Scientist: The target is a transcriptional regulator from Christensenella, possibly a single domain of it.

Target sequence: MQTKYKIDRDTRTLILKYIRKYDEYRKWYECERDRILYPSPKQADGMPGSGKLSDPTLSSAERLEFLEKEHKSRVIRAIDQARHMIGTDIDQTLEQEETLRRCIWLSCLNAREYPFEAFDGLIFVSRRQFYRYKNQFMNDIKYLLGL

Starting minibinder: MKKYEIPTKELKKKLESLNAEEQVKEAEEVLEESIKIKNERNFYKVMGTIRTILYKLIDEGNEEAEKARNFKVEKINEWDASQ

Backbone model:
């Protein structure tokens, strides 16, 4: 295959930042979703930012639609989709795919602690393939977000 | 479900033989069929195959690929709702 997915340095840095913030964004999303579905006692809403999520005239269904369009929600969804596509073009068992997906994730979170060599015996791809799949994962996030 | 698994090499080869408009149309049809199969692994294998063609079209500046990217996102949402 000729084309190696090359991501410029600034875009790569941004994607890695999103990956490292994924758990934070996930917690934010679950909080906002719970607030819409199970509103608590009425009081001043201290939600970060502004806009349609805080509009008191909107229905819960409308608020959920706007929540899904939020930047952080789009980032979460893009990362989830890209994770599911890791290694889909190789002949592996489901268990091998899940293990590779987990290893790629850890390496994105902390490349120093999780180089390819940290996963010796756990994954059945070469060192070259591992970093190709890691780069493809970040490239998928790039395209899903329109970066 | 093995009986509905789409061979990714065969799908990729078929898509590569088509022009850009036909590639997008075929990709959309295959994705719609994969949703009906209701097999998550098969769905993402199809998505993985389709994405490589779409990325090539986007890099070439093909407007059809931008439309298909939006369609791809819509189909993922349909998949999530169907679960």
């Amino acid at each position: 295959m000729q084309t190696k997915y090359k991501i410029d340095r600034d875009t790569r840095t941004l994607i890695l930042k999103y990956i490292r913030k994924y758990d934070e964004y996930r917690k934010w999303y679950e909080c906002e979703r719970d607030r819409i579905l199970y509103p608590s006692p009425k009081q001043a809403d201290g939600m970060p930012g502004s806009g349609k999520l805080s509009d008191p005239t909107l229905s819960s269904a409308e608020r959920l639609e706007f929540l899904e369009k939020e930047h952080k929600s789009r980032v979460i969804r893009a990362i989830d989709q890209a994770r599911h596509m890791i290694g889909t073009d190789i002949d592996q068992t489901l268990e091998q795919e899940e293990t590779l997906r987990r290893c790629i994730w850890l390496s994105c979170l902390n490349a120093r602690e999780y180089p390819f060599e940290a996963f010796d015996g756990l994954i059945f791809v070469s060192r070259r393939q591992f970093y190709r799949y890691k780069n493809q994962f970040m490239n998928d996030i790039k395209y899903l977000l329109g970066l | 479900m093995k009986k509905y698994e789409i061979p990714t090499k065969e799908l990729k080869k078929k898509l590569e033989s088509l022009n850009a408009e036909e590639q997008v149309k075929e990709a959309e049809e295959v994705l719609e069929e994969s949703i009906k199969i209701k097999n998550e692994r098969n769905f993402y294998k199809v998505m993985g195959t389709i994405r490589t063609i779409l990325y090539k079209l986007i890099d070439e500046g093909n407007e059809e690929a931008e439309k298909a990217r939006n369609f791809k996102v819509e189909k993922i949402n349909e998949w999530d709702a169907s679960q």

Colleague: All the structures and binding effects we discuss are predicted by computation, and none is measured in a laboratory.

Scientist: With the starting binder as the reference, what does the first step, E40→Q + R41→N + Y55→L, do?

Colleague: It is predicted to weaken binding greatly. All these changes sit in the binder's helix 3. In the reference, E40 only grazes target H84, R41 forms a salt bridge with target E97 and hydrogen-bonds to the Q92 backbone, and Y55 lies against target D140 and Y143, hydrogen-bonding to D140. The variant has no reliable placement, though asparagine's lack of charge is one plausible cost.

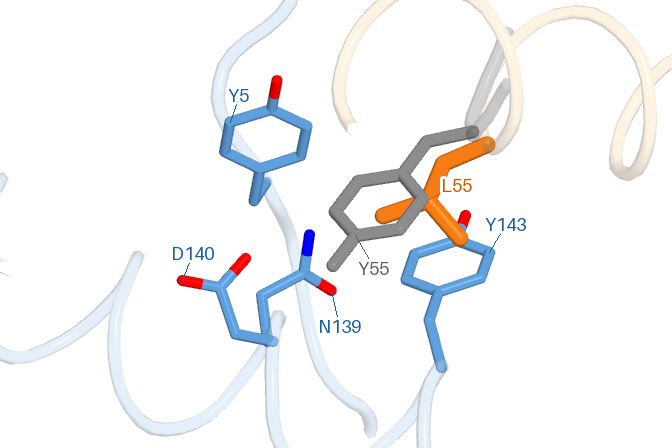
Y55→L is overlaid on the reference pose, with the old side chain gray, the new one orange, and target Y5, N139, D140 and Y143 blue. The close-ups each come from a single predicted structure, whose polar contacts are dashed; the description keeps to bonds found in a majority of the models.

Scientist: What about K12→A + Y44→T?

Colleague: That underperforms badly in silico. Binder K12, in helix 1, has no lasting target contact, whereas Y44 in helix 3 rests against target H84. Losing that ring is the likelier cause, but the changes come together and the variant's position is uncertain.

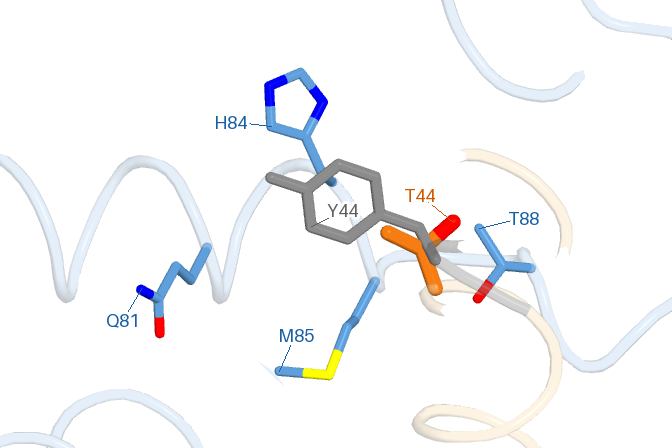
Y44→T is shown with target Q81, H84, M85 and T88.

Scientist: And Y44→F + R51→Y + R69→W?

Colleague: This is predicted to be strongly deleterious. Binder R51, in helix 3, lies against target M85, Q136 and D140, hydrogen-bonds to Q136 and the M85 backbone, and pairs with the charge of D140. Tyrosine cannot supply that salt bridge. Binder Y44 also loses its hydroxyl, and R69 in helix 4, which skims target Y143 and G146, becomes bulkier. No dependable complex emerges to separate these effects.

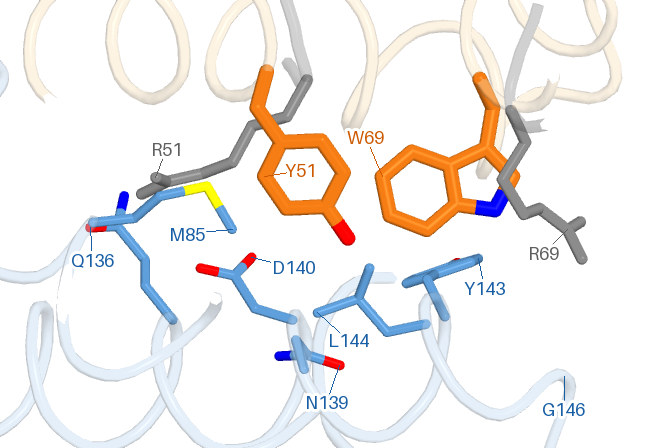
R51→Y + R69→W appears with target residues including M85, Q136, D140 and Y143.

Scientist: How does Y44→S + K45→F + D59→Q fare?

Colleague: Predicted binding falls sharply, with no clear docking arrangement. In the reference, binder Y44 meets target H84, binder K45 forms a salt bridge with target E97, and binder D59 hydrogen-bonds to target Y143. Removing both a ring and a charge from helix 3 may cost too much.

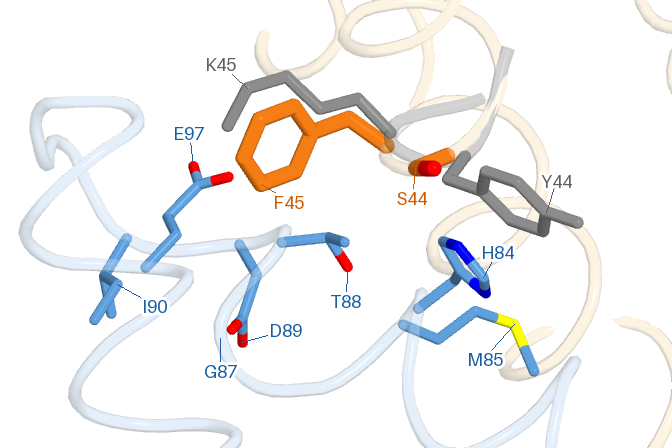
Y44→S + K45→F is overlaid on the reference pose near target H84, M85, T88 and E97.

Scientist: What happens with K45→Y + R51→N + Y55→V?

Colleague: It underperforms in silico, so the starting design remains the reference. The binder gives up positive charges facing target E97 and D140, along with the hydroxyl that bonds to D140. Poorer charge pairing is a reasonable guess, but the new contacts cannot be assigned.

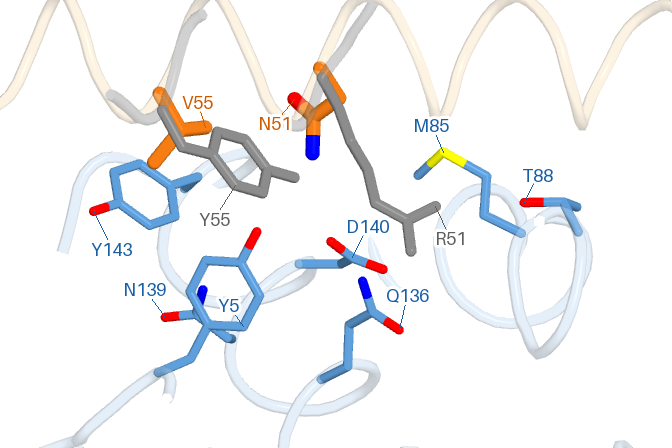
R51→N + Y55→V is overlaid on the reference pose beside target M85, Q136, D140 and Y143.

Scientist: What does T49→K + N70→L + D80→A do?

Colleague: It is predicted to strengthen binding greatly and becomes the reference. None of the old residues touches the target consistently. Now binder K49 in helix 3 brushes target T88 and D89, while in helix 4 A80 brushes target Q81 and L70 has no stable partner.

The binder also shifts, bringing its E40, Y44 and K45 against target H84, M85 and T88, respectively. Binder R51 loses its hydrogen bond to target Q136 and its packing against Q136 and D140. A more positive binder may suit the target's acidic loop around D89, but no single change can take the credit.

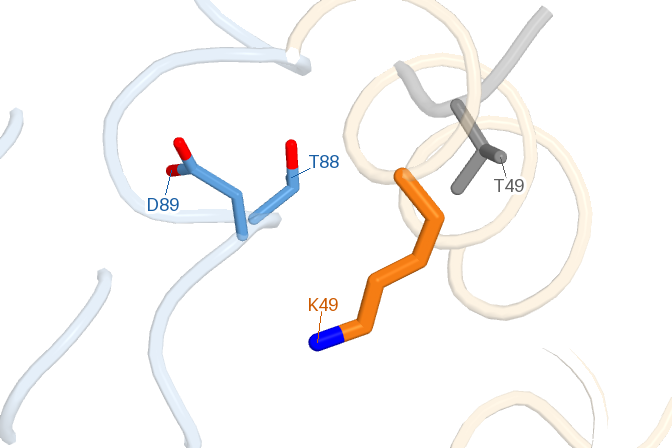
T49→K is shown with target T88 and D89.

Scientist: From there, what about K9→D + Y44→F + I76→F?

Colleague: The step is predicted to be strongly deleterious. Binder K9 in helix 1 grazes target D91, and aspartate puts a like charge there. Binder F44 keeps target H84 and M85 but loses Q81, while binder F76 in helix 4 keeps target Q81 and M85 but loses L144. Binder E40 also leaves target H84. Repulsion and poorer packing probably outweigh new hydrogen bonds from binder K45 to the target's I90 backbone and from binder N77 to target Q81.

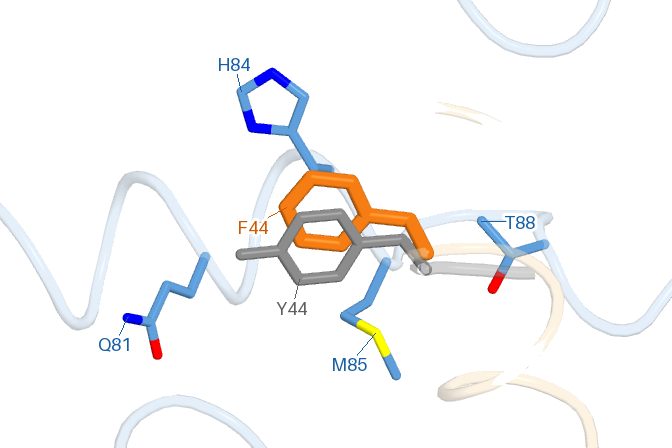
Y44→F appears beside target Q81, H84, M85 and T88.

Scientist: And R69→N + V73→A?

Colleague: This outperforms the reference in silico and is carried forward. Both helix 4 positions keep their target partners, Y143 for position 69 and Y143 and L144 for position 73. Binder E66 gains a hydrogen bond to target Y143, binder L70 settles against that ring, and binder Y55 reaches target Q136. Smaller side chains may let the helix seat better, although binder E40 and D59 lose their packing against target H84 and K4, respectively.

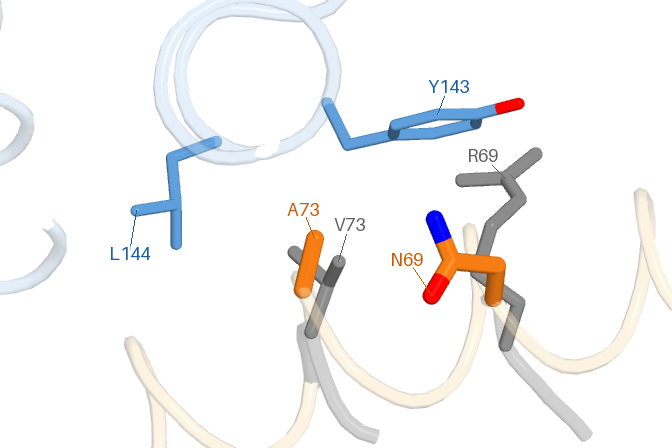
R69→N + V73→A is shown with target Y143 and L144.

Scientist: How does I58→Y + I76→T compare?

Colleague: It is predicted to weaken binding severely, leaving the binder's placement unresolved. Binder I58 in helix 3 rests on target Y5, and binder I76 nestles among target Q81, M85 and L144. A small, polar threonine may suit that largely greasy patch poorly, and tyrosine at 58 could crowd its neighbours.

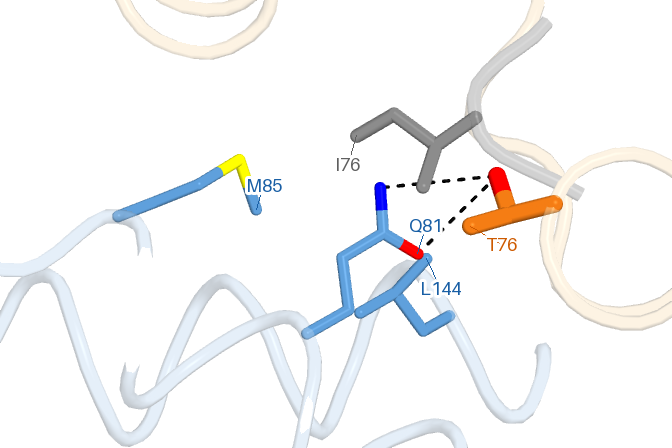
I76→T appears with target Q81, M85 and L144.

Scientist: What comes of E40→K + Y55→K + N77→Q?

Colleague: It is predicted to be beneficial and becomes the reference. Binder K40 lies against target H84 and hydrogen-bonds to it, where glutamate only grazes it. Binder Q77, longer than the asparagine that hardly reaches the target, meets target L144 and bonds to its backbone. Binder position 55 trades target Q136, N139 and the D140 hydrogen bond for contact with Y5.

Elsewhere, binder K45 bonds to the target's I90 backbone, and binder E66 and A80 meet target K4 and Q81, respectively. The gain may be shared across both helices.

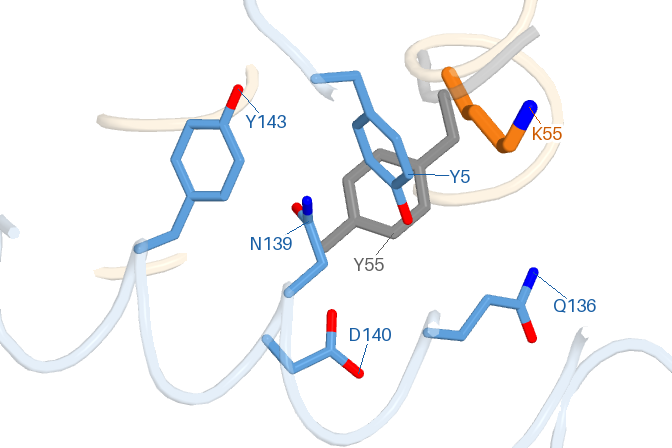
Y55→K is shown with target Y5, Q136, N139, D140 and Y143.

Scientist: What about I58→L + Q77→S?

Colleague: That underperforms by a wide margin in silico. Binder L58 still touches target Y5, but binder S77 only skims target Q81 and L144, losing the backbone hydrogen bond and the packing at L144. Insufficient reach is the visible explanation, though leucine's different shape could also matter.

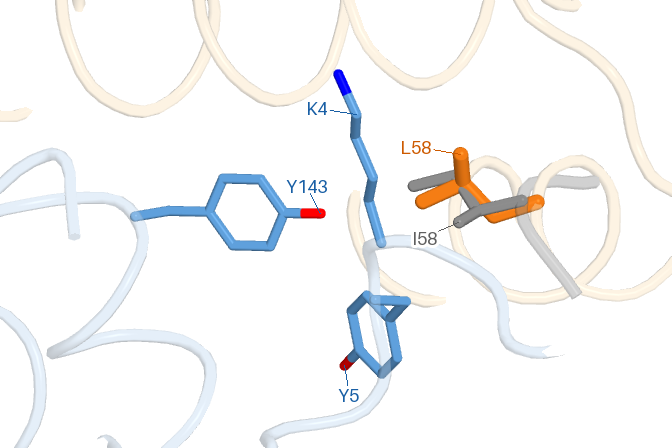
I58→L appears beside target K4, Y5 and Y143.

Scientist: And K45→N + T52→N + E66→W?

Colleague: A large loss of binding is predicted, without a trustworthy model of the complex. In the reference, binder K45 lies along target T88, bonds to the I90 backbone and pairs with E97. Binder T52 hydrogen-bonds to target D89, and binder E66 touches target K4 and bonds to Y143. Asparagine lacks lysine's reach and charge, and tryptophan may be too bulky at 66.

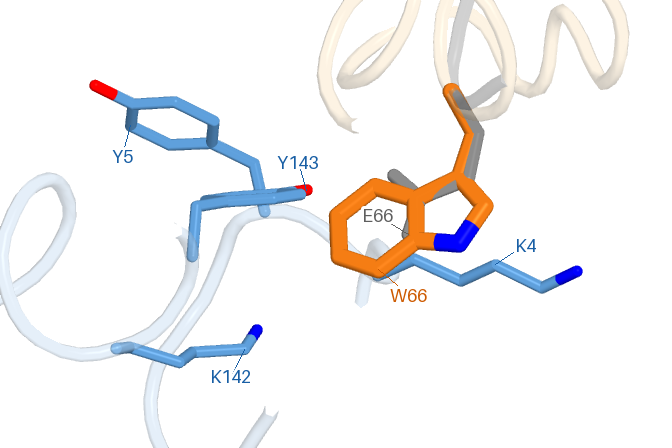
E66→W is overlaid on the reference pose with target K4, Y5, K142 and Y143.

Scientist: How does R41→K + R51→Q + I76→T do?

Colleague: It is predicted to be highly deleterious, and its binding geometry is unclear. Binder R51 now forms salt bridges with target D89 and D140, which neutral glutamine cannot keep. Lysine at 41 retains the charge but may not reproduce arginine's fit against target Q92, L94 and E97. Threonine again replaces the binder's hydrophobic I76, so any of these could contribute.

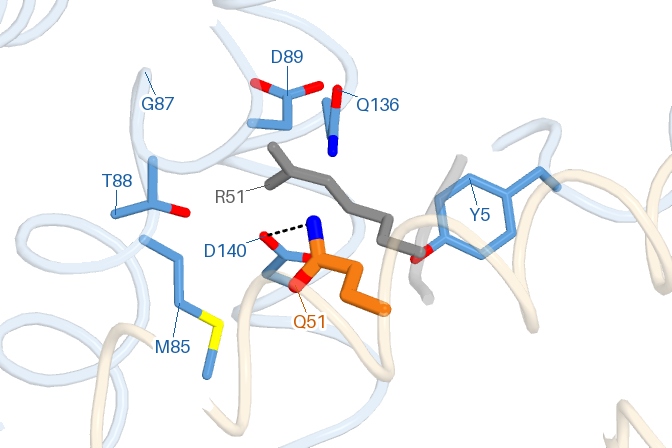
R51→Q is shown with target residues including M85, D89, Q136 and D140.

Scientist: What does K45→Y + E66→F + L70→K give?

Colleague: Much weaker predicted binding, and no convincing placement. The binder loses the charge that pairs with target E97, the carboxylate that bonds to target Y143, and the leucine resting against that ring. Aromatic side chains presumably cannot replace those polar interactions.

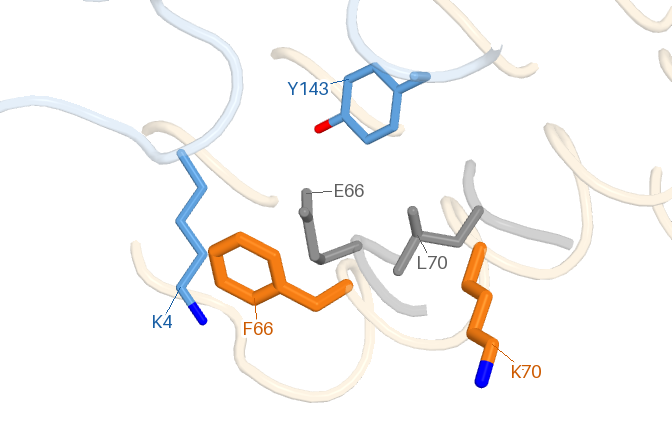
E66→F + L70→K is overlaid on the reference pose beside target K4 and Y143.

Scientist: And K9→R + K45→I + G48→N?

Colleague: This underperforms heavily in silico. Binder position 9 has no steady partner either way. Binder I45 keeps target T88 but loses I90 and E97. Binder N48 hydrogen-bonds to target T88 and the M85 backbone, where glycine makes only glancing contact. However, binder R51 loses its bond to that backbone, binder M47 leaves target M85, and the binder's Y44 backbone loses its bond to target T88. A side chain at 48 may be displacing its neighbours' contacts.

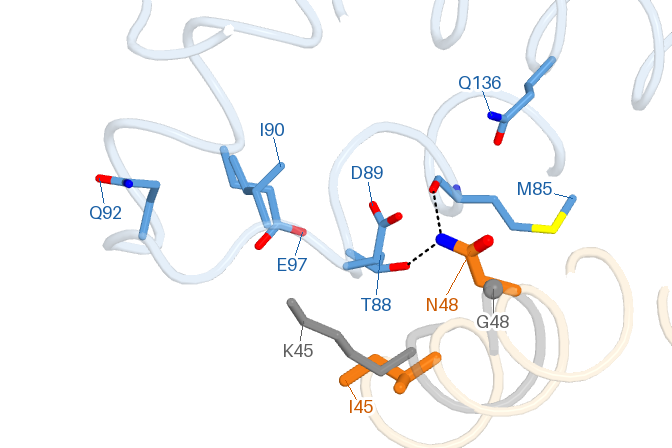
K45→I + G48→N appears with target residues including M85, T88, I90 and E97.

Scientist: What about K40→M + K45→R + A80→Q?

Colleague: It is predicted to weaken binding, so the reference stands. Binder M40 still touches target H84 but loses the hydrogen bond, and binder R45 preserves lysine's contacts. Binder Q80 adds a hydrogen bond to target Q81, while binder Q77 loses its packing against target L144. The losses seem to outweigh the new bond.

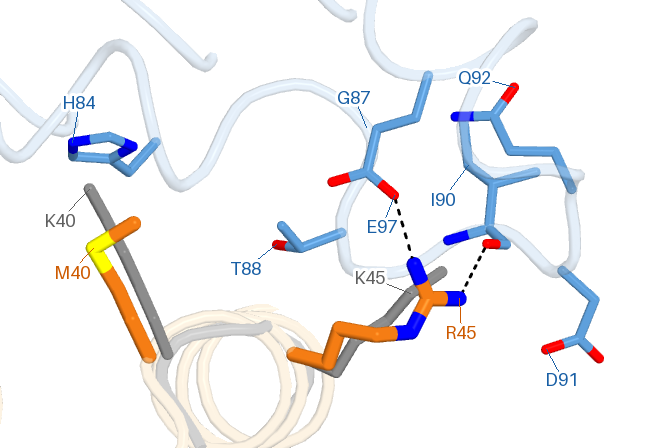
K40→M + K45→R is shown with target residues including H84, T88, I90 and E97.

Scientist: Which design is best overall?

Colleague: The one carrying E40→K + T49→K + Y55→K + R69→N + N70→L + V73→A + N77→Q + D80→A. It far outperforms the start in silico, and its interface is predicted with confidence.

Final sequence: MKKYEIPTKELKKKLESLNAEEQVKEAEEVLEESIKIKNKRNFYKVMGKIRTILKKLIDEGNEEAEKANLFKAEKIQEWAASQ

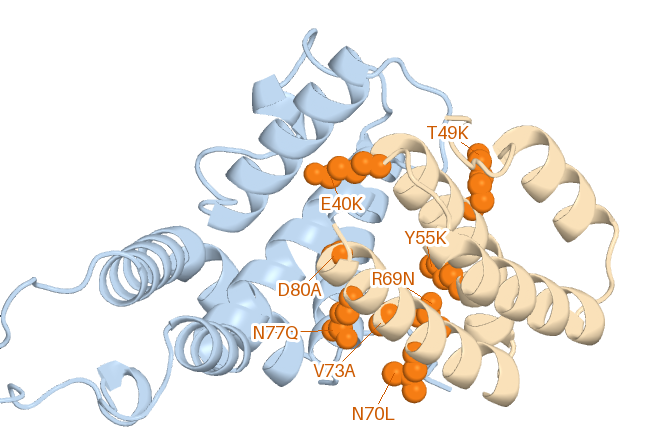
The final complex shows the target in pale blue and the binder in pale orange, with side chains that differ from the start as orange spheres.

Scientist: What does this target want from a binder?

Colleague: On helix 3, the predictions favor long, positive side chains: binder R41 and K45 toward target E97, and binder R51 toward target D89 and D140. These, like binder K49, also hydrogen-bond to the target's backbone. Binder K40 and T52 supply hydrogen bonds to target H84 and D89, respectively. Binder Y44 and M47 cover target M85, and binder K55 and I58 meet target Y5.

On helix 4, they favor a hydrophobic I76 against target M85 and L144, and a polar residue at 77 long enough to reach the L144 backbone. Target Y143 takes a hydrogen bond from binder E66 and packing from binder L70, with compact residues favored at binder positions 69, 73 and 80.

They disfavor removing the charges at binder positions 41, 45 and 51, replacing Y44 or I76, shortening Q77, enlarging G48, putting aromatics at 66, or placing an acid near target D91. Every step combines changes, so each of these preferences remains an inference.